Interviewer: The binder covers a patch of two helical stretches, a strand and nearby loops on an mRNA interferase from Bacillota.

The target sequence: MTDKEVNIMSEIRRGDIWMVDFGVPEDENDHKLHGIRPVVIVSNDSANRHSTVFHAVPLTSKIHKKTYLPTHIFISSFKAVGLRTNSIAQCEQLCDVKDTDLIEKIGKVSKNQLRQITKGMQIQLGMSTKHNNPIA

The starting antibody Fv: VH: QVQLLESGAVLARPGTSVKISCKASGFSPDDPVSHWVKQRPGQGLEWIGGNNAGLGKVMYDPKFQGRVTITADTSTSTVFMELSSLRSEDTAVYYCAREKDDAIIYWGQGTLVTVSS VL: DIQMTQSPSSLSASVGDRVTITCKASQDIIDWLSWYQQKPEKAPKSLIYYADNLVDGVPSRFSGSGSGTDYTLTISSLQPEDFATYYCLQQYFEPLTFGGGTKVEIK

Predicted starting complex, target first:
């Protein structure tokens, strides 16, 4: 592993916000993520230390009341390091990201914001989000 | 021992300003967010605004924007709320509150502000 | 702004009764809801955070439940010291908004 690759693995933590290059659209009907977007790293830290591929949820500052999905998690900039505007975490766009597509760490979400994003991902994956029993 | 101690009661004239302090002790640097809450006599609780001292950010309920200024002095672990252009409906108890783990958990004793007519 | 509709506005109950108080949010607040108790001329006291987590030192007869837009505070066996007004608060959206309160009176 190169020094750059080792540093990226040690720096990338669950809850961190990174700018990522998703590339350009292939055509006008390409509905996949594209361009340079902020993402929240959501893969666990054990995996993050041992992989060059990470999992992330993209953020958008385009907030629309009419696009309210249960997988859209509101992220207040008041509590998030590195966000200048309120954002939506689009958990339905959960994706993998290669280390070579990571441009720059810009901040991190709060612990509860990460908990909220986790609930959004659970909804997307058809998992129960009800926690009747705390960690036991 | 977590404690929030607010400054003493104030009797003020209409059109003046008041500045209330809230000194925090026993708090972790990891929990830097504070809030101010208004309660008129016989009425419910009303959020005014908040301060995130760790990020240097402040937010206000739009109903109070323009008349309220929330500031902090991290060297003394003290937050302040200043309310200007006082009127009779500003007569209320003003609570400072503080978060733990992103939830409002701790409360000051309240500061009574009375605006004489 | 998120409206928090708290019900009932008041109730009377006897010692030992099971009491339930509800809060309905105008939008999903993703369990970011707290409950507070306030006795006359006292500061609010935190009871429950994140819908169902009991604050340290709060008696176990208090519990919280609910999700999405609908949340409930339950007192399983009402005690004389539980005479108070109860408030919910949502912290998911800004501005933060309280419910209108529920006054619990002991018969």
């Amino acid at each position: 592993m190169t020094d750059k690759e080792v540093n990226i693995m040690s720096e990338i933590r669950r809850g961190d916000i990174w700018m990522v290059d998703f590339g350009v659209p292939e055509d006008e009907n390409d509905h996949k993520l594209h361009g340079i977007r902020p993402v929240v790293i959501v893969s666990n830290d054990s995996a993050n230390r041992h992989s060059t591929v990470f999992h992330a949820v993209p953020l958008t500052s385009k907030i629309h009341k009419k696009t309210y999905l249960p997988t859209h998690i509101f992220i207040s900039s008041f509590k998030a390091v590195g966000l200048r505007t309120n954002s939506i975490a689009q958990c339905e766009q959960l994706c993998d990201v290669k280390d070579t597509d990571l441009i720059e760490k810009i901040g991190k979400v709060s612990k509860n914001q990460l908990r909220q994003i986790t609930k959004g991902m659970q909804i997307q994956l058809g998992m129960s989000t009800k926690h009747n029993n705390p960690i036991a | 021992q977590v404690q929030l101690l607010e400054s003493g009661a104030v009797l003020a004239r209409p059109g003046t300003s008041v500045k209330i302090s809230c000194k925090a002790s026993g708090f972790s640097p990891d929990d830097p967010v504070s809030h101010w809450v208004k309660q008129r006599p016989g009425q419910g609780l009303e959020w005014i605004g908040g301060n995130n001292a760790g990020l240097g950010k402040v937010m206000y309920d739009p109903k109070f924007q323009g008349r309220v200024t929330i500031t902090a002095d991290t060297s003394t672990s003290t937050v302040f709320m200043e309310l200007s252009s006082l009127r009779s409906e500003d007569t209320a108890v003003y609570y400072c509150a503080r978060e733990k783990d992103d939830a409002i958990i701790y409360w000051g004793q309240g500061t009574l502000v009375t605006v004489s007519s | 702004d998120i409206q928090m509709t708290q019900s009932p506005s008041s109730l009377s109950a006897s010692v030992g009764d099971r009491v339930t108080i509800t809060c309905k949010a105008s939008q999903d607040i993703i369990d970011w809801l707290s409950w507070y108790q306030q006795k006359p001329e006292k500061a609010p006291k935190s009871l429950i955070y994140y819908a169902d987590n009991l604050v340290d030192g709060v008696p176990s007869r208090f519990s919280g439940s609910g999700s999405g837009t609908d949340y409930t505070l339950t007192i399983s066996s009402l005690q004389p010291e539980d005479f108070a007004t109860y408030y919910c608060l949502q912290q998911y959206f800004e501005p933060l908004t309280f419910g209108g309160g529920t006054k619990v009176e002991i018969k």

How should we read the residues and results?

Designer: H: and L: mark the antibody's heavy and light chains, numbered sequentially along each, and unprefixed residues belong to the target. Every structure and binding effect here is computed, not measured. Each mutant is built on the running best and compared with it.

Interviewer: H:N52, in CDR-H2, lies against F78 and hydrogen-bonds to its backbone. Does H:N52G reduce predicted affinity?

Designer: Yes, it seems to fall sharply. Glycine only grazes F78, and the binder shifts, bringing L:E94 against that ring. The asparagine probably helps fix the binder's position.

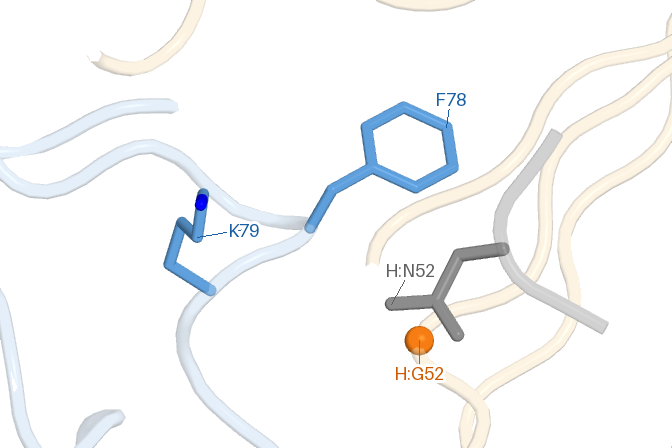
H:N52G beside F78 and K79, with the old side chain gray, the new one orange and target residues blue. The close-ups each come from a single predicted structure, whose polar contacts are dashed; the text goes by what most predictions agree on, which may be fewer bonds.

Interviewer: H:D102, in CDR-H3, rests against K79 and N112, salt-bridges to K79, and hydrogen-bonds to S110 and the N112 backbone. Would dropping H:D102H from the panel mean missing a better binder?

Designer: No, predicted binding declines steeply, and no reliable pose emerges. A bulky, mostly neutral histidine is probably a poor substitute for a carboxylate among these hydrogen-bond donors.

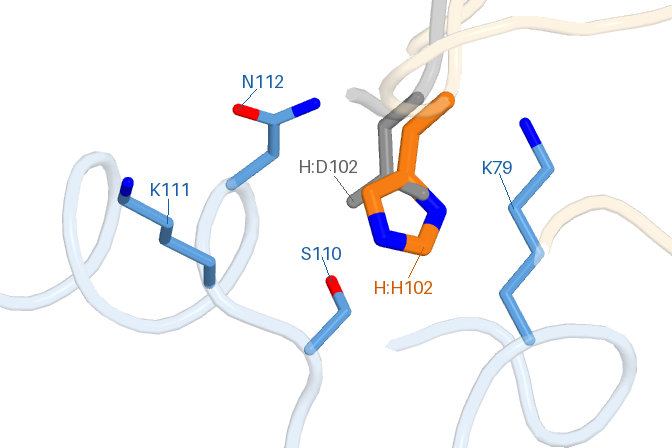
H:D102H with K79, S110, K111 and N112.

Interviewer: H:V58, in CDR-H2, just brushes F78. Does H:V58K reduce binding?

Designer: No, it increases predicted binding and becomes the running best. Lysine hardly reaches F78 either, so the contacts don't explain the gain.

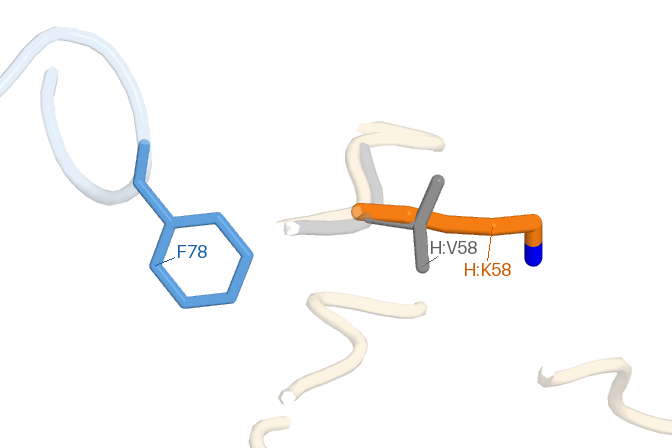
H:V58K near F78.

Interviewer: H:E99, in CDR-H3, forms a salt bridge with K79. I'm curious whether H:E99S leaves the target bound more firmly than the running best does.

Designer: No, far less firmly in the prediction. Serine makes no lasting contact, the binder moves, and H:D102 loses its bond to the N112 backbone. Pairing with K79 likely steadies the neighboring contacts too.

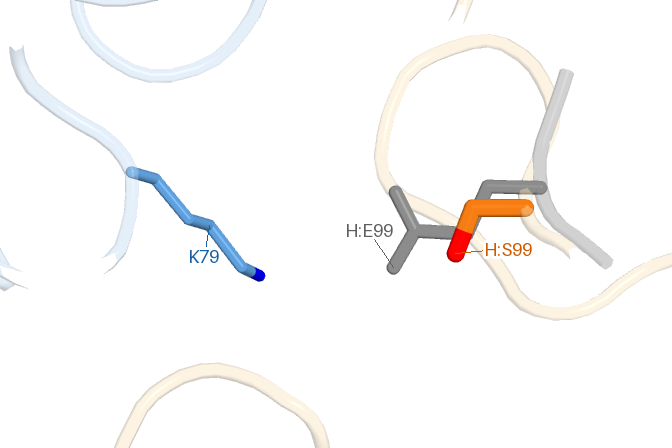
H:E99S with K79.

Interviewer: H:K57, in CDR-H2, lies against F78 and hydrogen-bonds to the backbones of S77, A80 and L83. H:D102 engages K79, S110 and N112, while L:F93, in CDR-L3, rests on F74. What happens to binding with H:K57D+H:D102H+L:F93L?

Designer: It is predicted to go far down, with no dependable pose. Aspartate cannot donate hydrogen bonds to backbone carbonyls as lysine can, but H:D102H was already damaging alone, so the other replacements can't be judged.

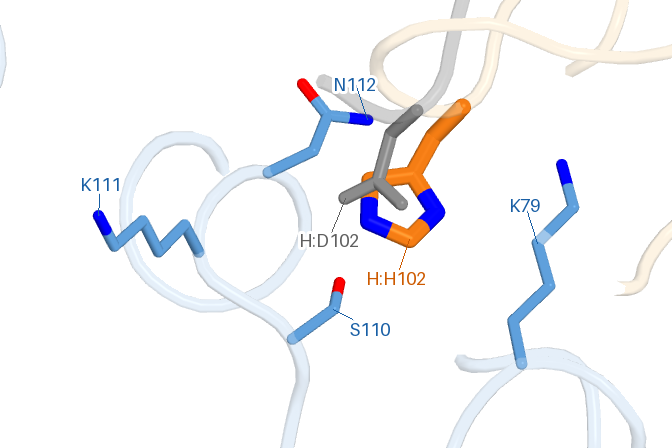
The H:D102H replacement with K79, S110, K111 and N112.

Interviewer: With H:K58 in place, H:N52 still holds the ring and backbone of F78. Does H:N52G reduce affinity in this setting?

Designer: Yes, predicted affinity again drops sharply, this time without a credible pose. The lysine apparently cannot make up for losing that grip on F78.

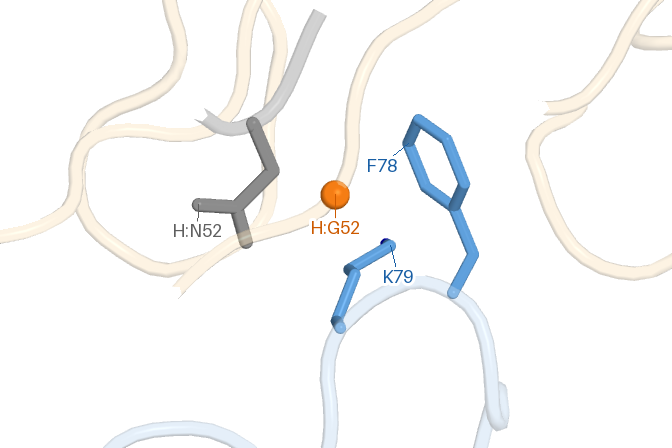
H:N52G beside F78 and K79.

Interviewer: L:Y50, in CDR-L2, leans on N112 and R115 in one target helix. If I drop L:Y50F, do I miss a better binder?

Designer: No, modelled binding declines. Phenylalanine keeps the contact with N112 but loses R115, which suggests the hydroxyl helps this position meet a polar surface.

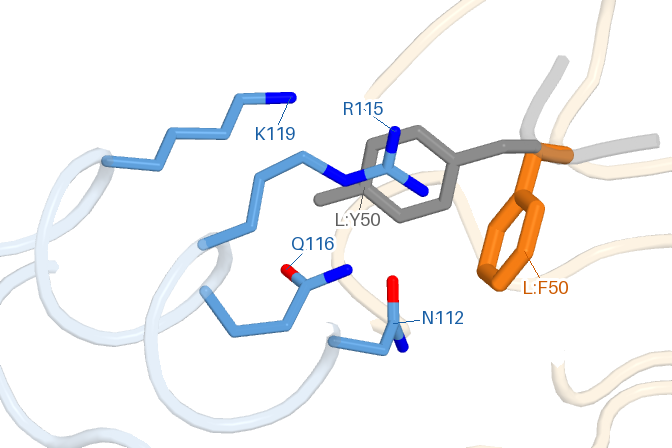
L:Y50F with N112, R115, Q116 and K119.

Interviewer: Does L:Y50D, replacing that same tyrosine against N112 and R115, reduce binding?

Designer: No, predicted binding holds about level, and the tyrosine stays. Aspartate hydrogen-bonds to N112 and forms a salt bridge against R115, while H:D101 pairs with K111. These gains may only offset the lost ring and the cost of stripping water from a charge.

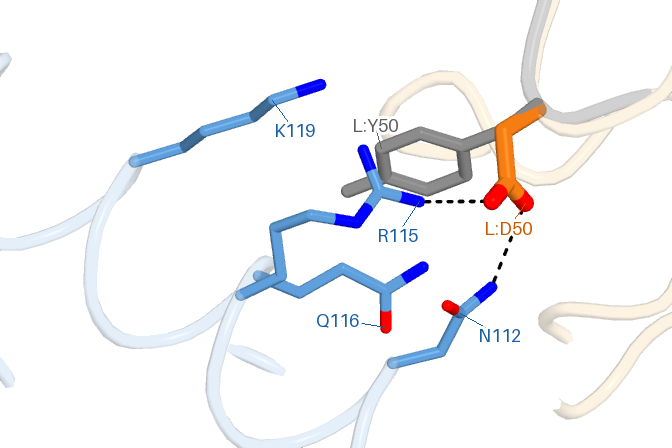
L:Y50D with N112, R115, Q116 and K119.

Interviewer: H:N52 grips F78. In CDR-L3, L:Y92 and L:F93 lie on F74, with the tyrosine also hydrogen-bonding to its backbone. Does H:N52D+L:Y92K+L:F93W hold the target more firmly than the running best?

Designer: No, much less firmly by prediction, and no convincing pose is found. Disturbing the contacts at both F74 and F78 may be too much, though no single replacement can be blamed.

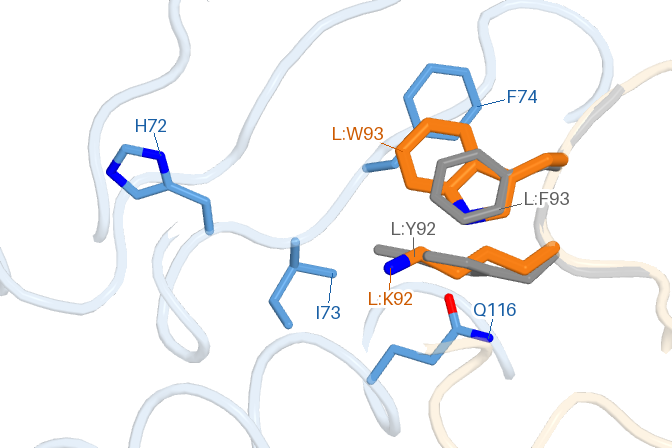
L:Y92K+L:F93W laid onto the earlier design's pose, with H72, I73, F74 and Q116.

Interviewer: L:E94, in CDR-L3, hydrogen-bonds to S76 in a target loop. What happens to binding with L:E94I?

Designer: It is expected to fall a long way. Isoleucine only skims F78 and N86, and the binder shifts, pulling L:I30 off Q116 and K119 and L:W32 off N112. This spot seems to need a hydrogen-bond acceptor, which a hydrocarbon side chain cannot supply.

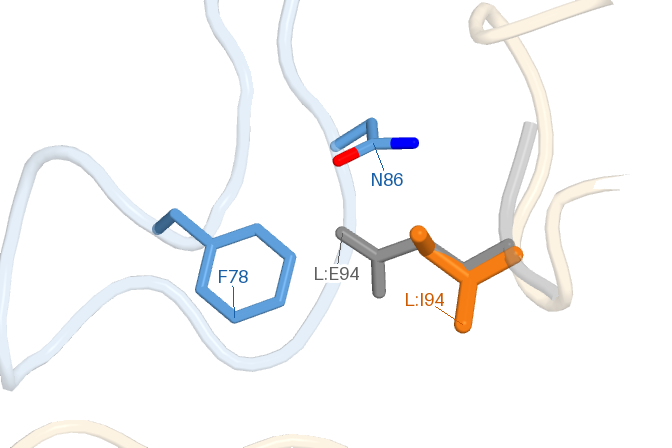
L:E94I with F78 and N86, the old binder laid onto the new pose.

Interviewer: L:F93 sits against F74 on the target's strand. Does L:F93W alone reduce affinity?

Designer: Yes, computed affinity decreases. Tryptophan still meets F74 and finds no new partner. The larger ring may fit less comfortably, but the contacts give no clear cause.

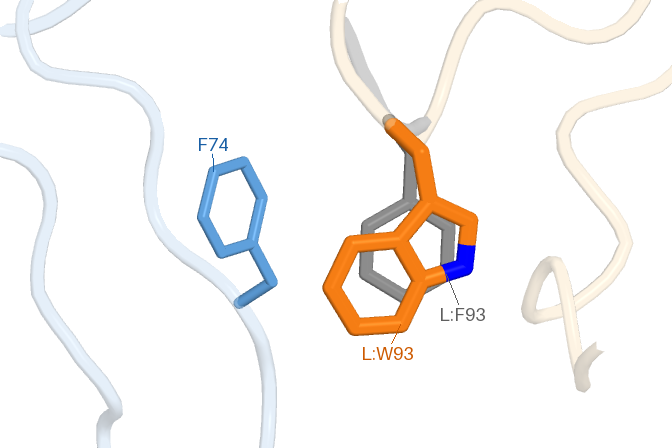
L:F93W against F74.

Interviewer: L:W32, in CDR-L1, rests on N112. Suppose I drop L:W32D. Would I miss a better binder?

Designer: Yes, keep it; it is predicted to bind better and becomes the running best. Aspartate hydrogen-bonds to N112 and Q116. Elsewhere, H:K57 settles against S77 and L:E94 gains a bond to N86. The helix's amide side chains probably suit a small acceptor better than a large ring.

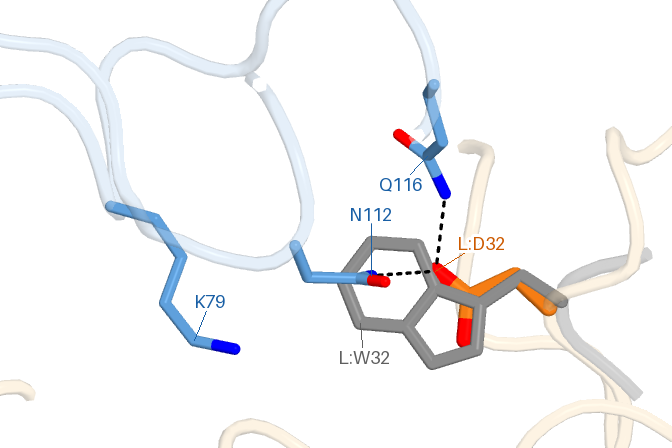
L:W32D with K79, N112 and Q116.

Interviewer: H:D30, in CDR-H1, has no stable target contact. H:D102 pairs with K79, bonds to S110 and touches N112, and L:E94 bonds to S76 and N86. Does H:D30S+H:D102E+L:E94D reduce binding?

Designer: No, predicted binding increases, and all three replacements enter the running best. H:E102 keeps the aspartate's contacts and also bonds to the backbones of K111 and N112. L:D94 retains its bonds and meets F74, H:L55 now touches A80, and H:S30 stays clear of the target. Better-matched acid lengths are a plausible reason, but the credit can't be divided.

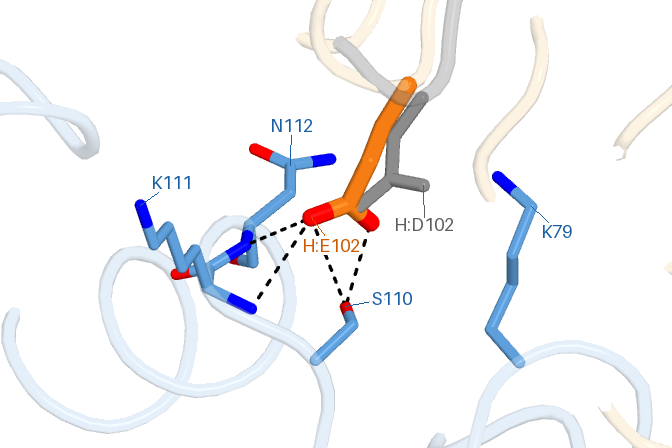
The H:D102E replacement with K79, S110, K111 and N112.

Interviewer: H:E102 now engages K79 and S110 through N112. L:I30, in CDR-L1, lies against Q116 and K119, and L:F93 against F74. I wonder whether H:E102D+L:I30T+L:F93Y binds more firmly than the running best.

Designer: No, less firmly as modelled. The aspartate misses the K111 backbone, threonine keeps Q116 but loses K119, and H:L55 leaves A80. Tyrosine still meets F74. Shorter reach may be the trouble, although no replacement is isolated here.

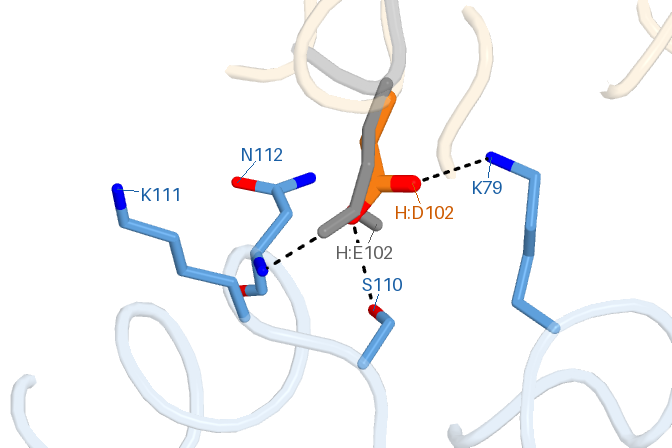
The H:E102D replacement with K79, S110, K111 and N112.

Interviewer: H:K58 makes only glancing contact with F78. What happens with H:K58R?

Designer: Predicted binding stays about the same, so lysine remains. Arginine is just as peripheral. Both are long and positively charged, which may be why they are interchangeable.

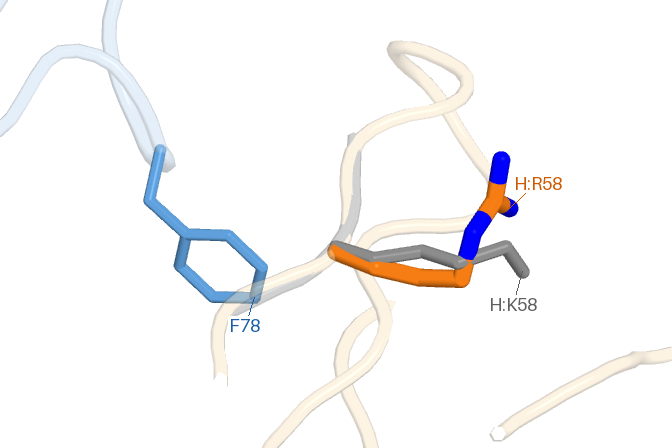
H:K58R near F78.

Interviewer: L:Y92 touches F74 and Q116 and hydrogen-bonds to the F74 backbone. Does L:Y92W reduce affinity?

Designer: Yes, the computed decrease is large. Tryptophan touches I73 as well as F74 and Q116, but the backbone bond disappears, as does the bond from L:D94 to N86. Extra surface apparently cannot replace a well-placed hydroxyl.

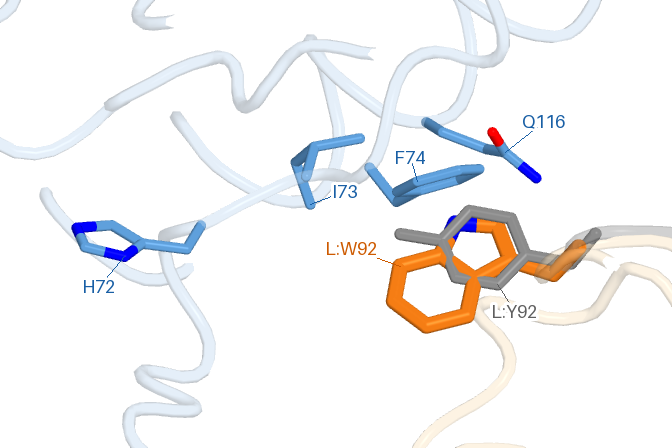
L:Y92W with H72, I73, F74 and Q116.

Interviewer: H:E102 salt-bridges to K79 and hydrogen-bonds to S110 and the K111 and N112 backbones. Would leaving out H:E102T cost me a better binder?

Designer: No, predicted binding declines. Threonine scarcely reaches K79 and N112, and the salt bridge and hydrogen bonds are gone. As with histidine, the missing carboxylate is the likely cause.

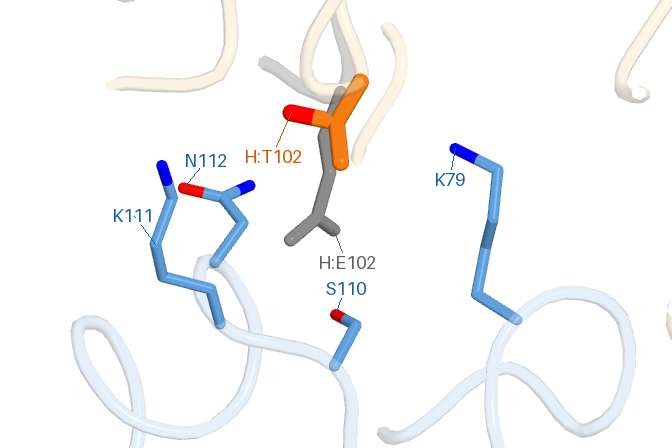
H:E102T with K79, S110, K111 and N112.

Interviewer: Which design comes out best overall?

Designer: The one carrying H:D30S+H:V58K+H:D102E+L:W32D+L:E94D. It is predicted to bind far better than the start, and its interface is modelled with confidence.

Its sequence: VH: QVQLLESGAVLARPGTSVKISCKASGFSPSDPVSHWVKQRPGQGLEWIGGNNAGLGKKMYDPKFQGRVTITADTSTSTVFMELSSLRSEDTAVYYCAREKDEAIIYWGQGTLVTVSS VL: DIQMTQSPSSLSASVGDRVTITCKASQDIIDDLSWYQQKPEKAPKSLIYYADNLVDGVPSRFSGSGSGTDYTLTISSLQPEDFATYYCLQQYFDPLTFGGGTKVEIK

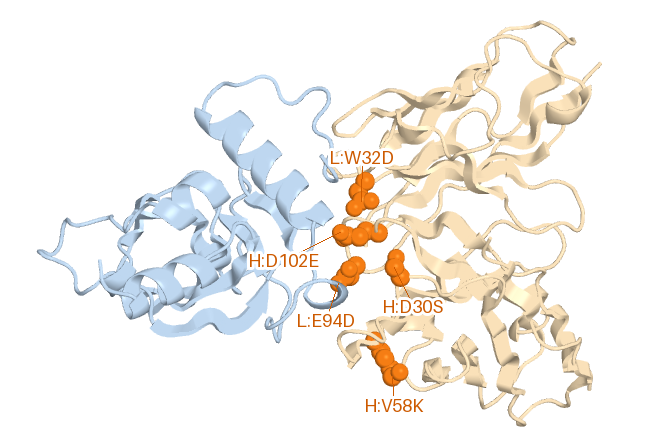
The whole final complex, with the target pale blue, the binder pale orange and side chains that differ from the start as orange spheres.

Interviewer: What does this target want from a binder?

Designer: The predictions favor acids around K79, with glutamate at H:99 and a carboxylate at H:102 that also reaches the start of the N112 helix. Glutamate serves there in the best design, though its advantage over aspartate is never isolated. Around F78 they favor asparagine at H:52, alongside the backbone bonds of H:K57 and the packing of H:V33, H:L55 and H:M59. Lysine or arginine suits H:58, for reasons the contacts leave open.

On the light chain, they favor tyrosine at L:92 and phenylalanine at L:93 against F74, and an acid at L:94 for S76 and N86. The N112 helix takes aspartate at L:32 and tyrosine or aspartate at L:50, with L:I30 and L:D31 meeting K119.

They argue against glycine at H:52, uncharged replacements for the acids at H:99, H:102 and L:94, phenylalanine at L:50, and tryptophan at L:32, L:92 or L:93. On this surface, well-placed hydrogen bonds and charge pairs appear to do more for predicted binding than added bulk.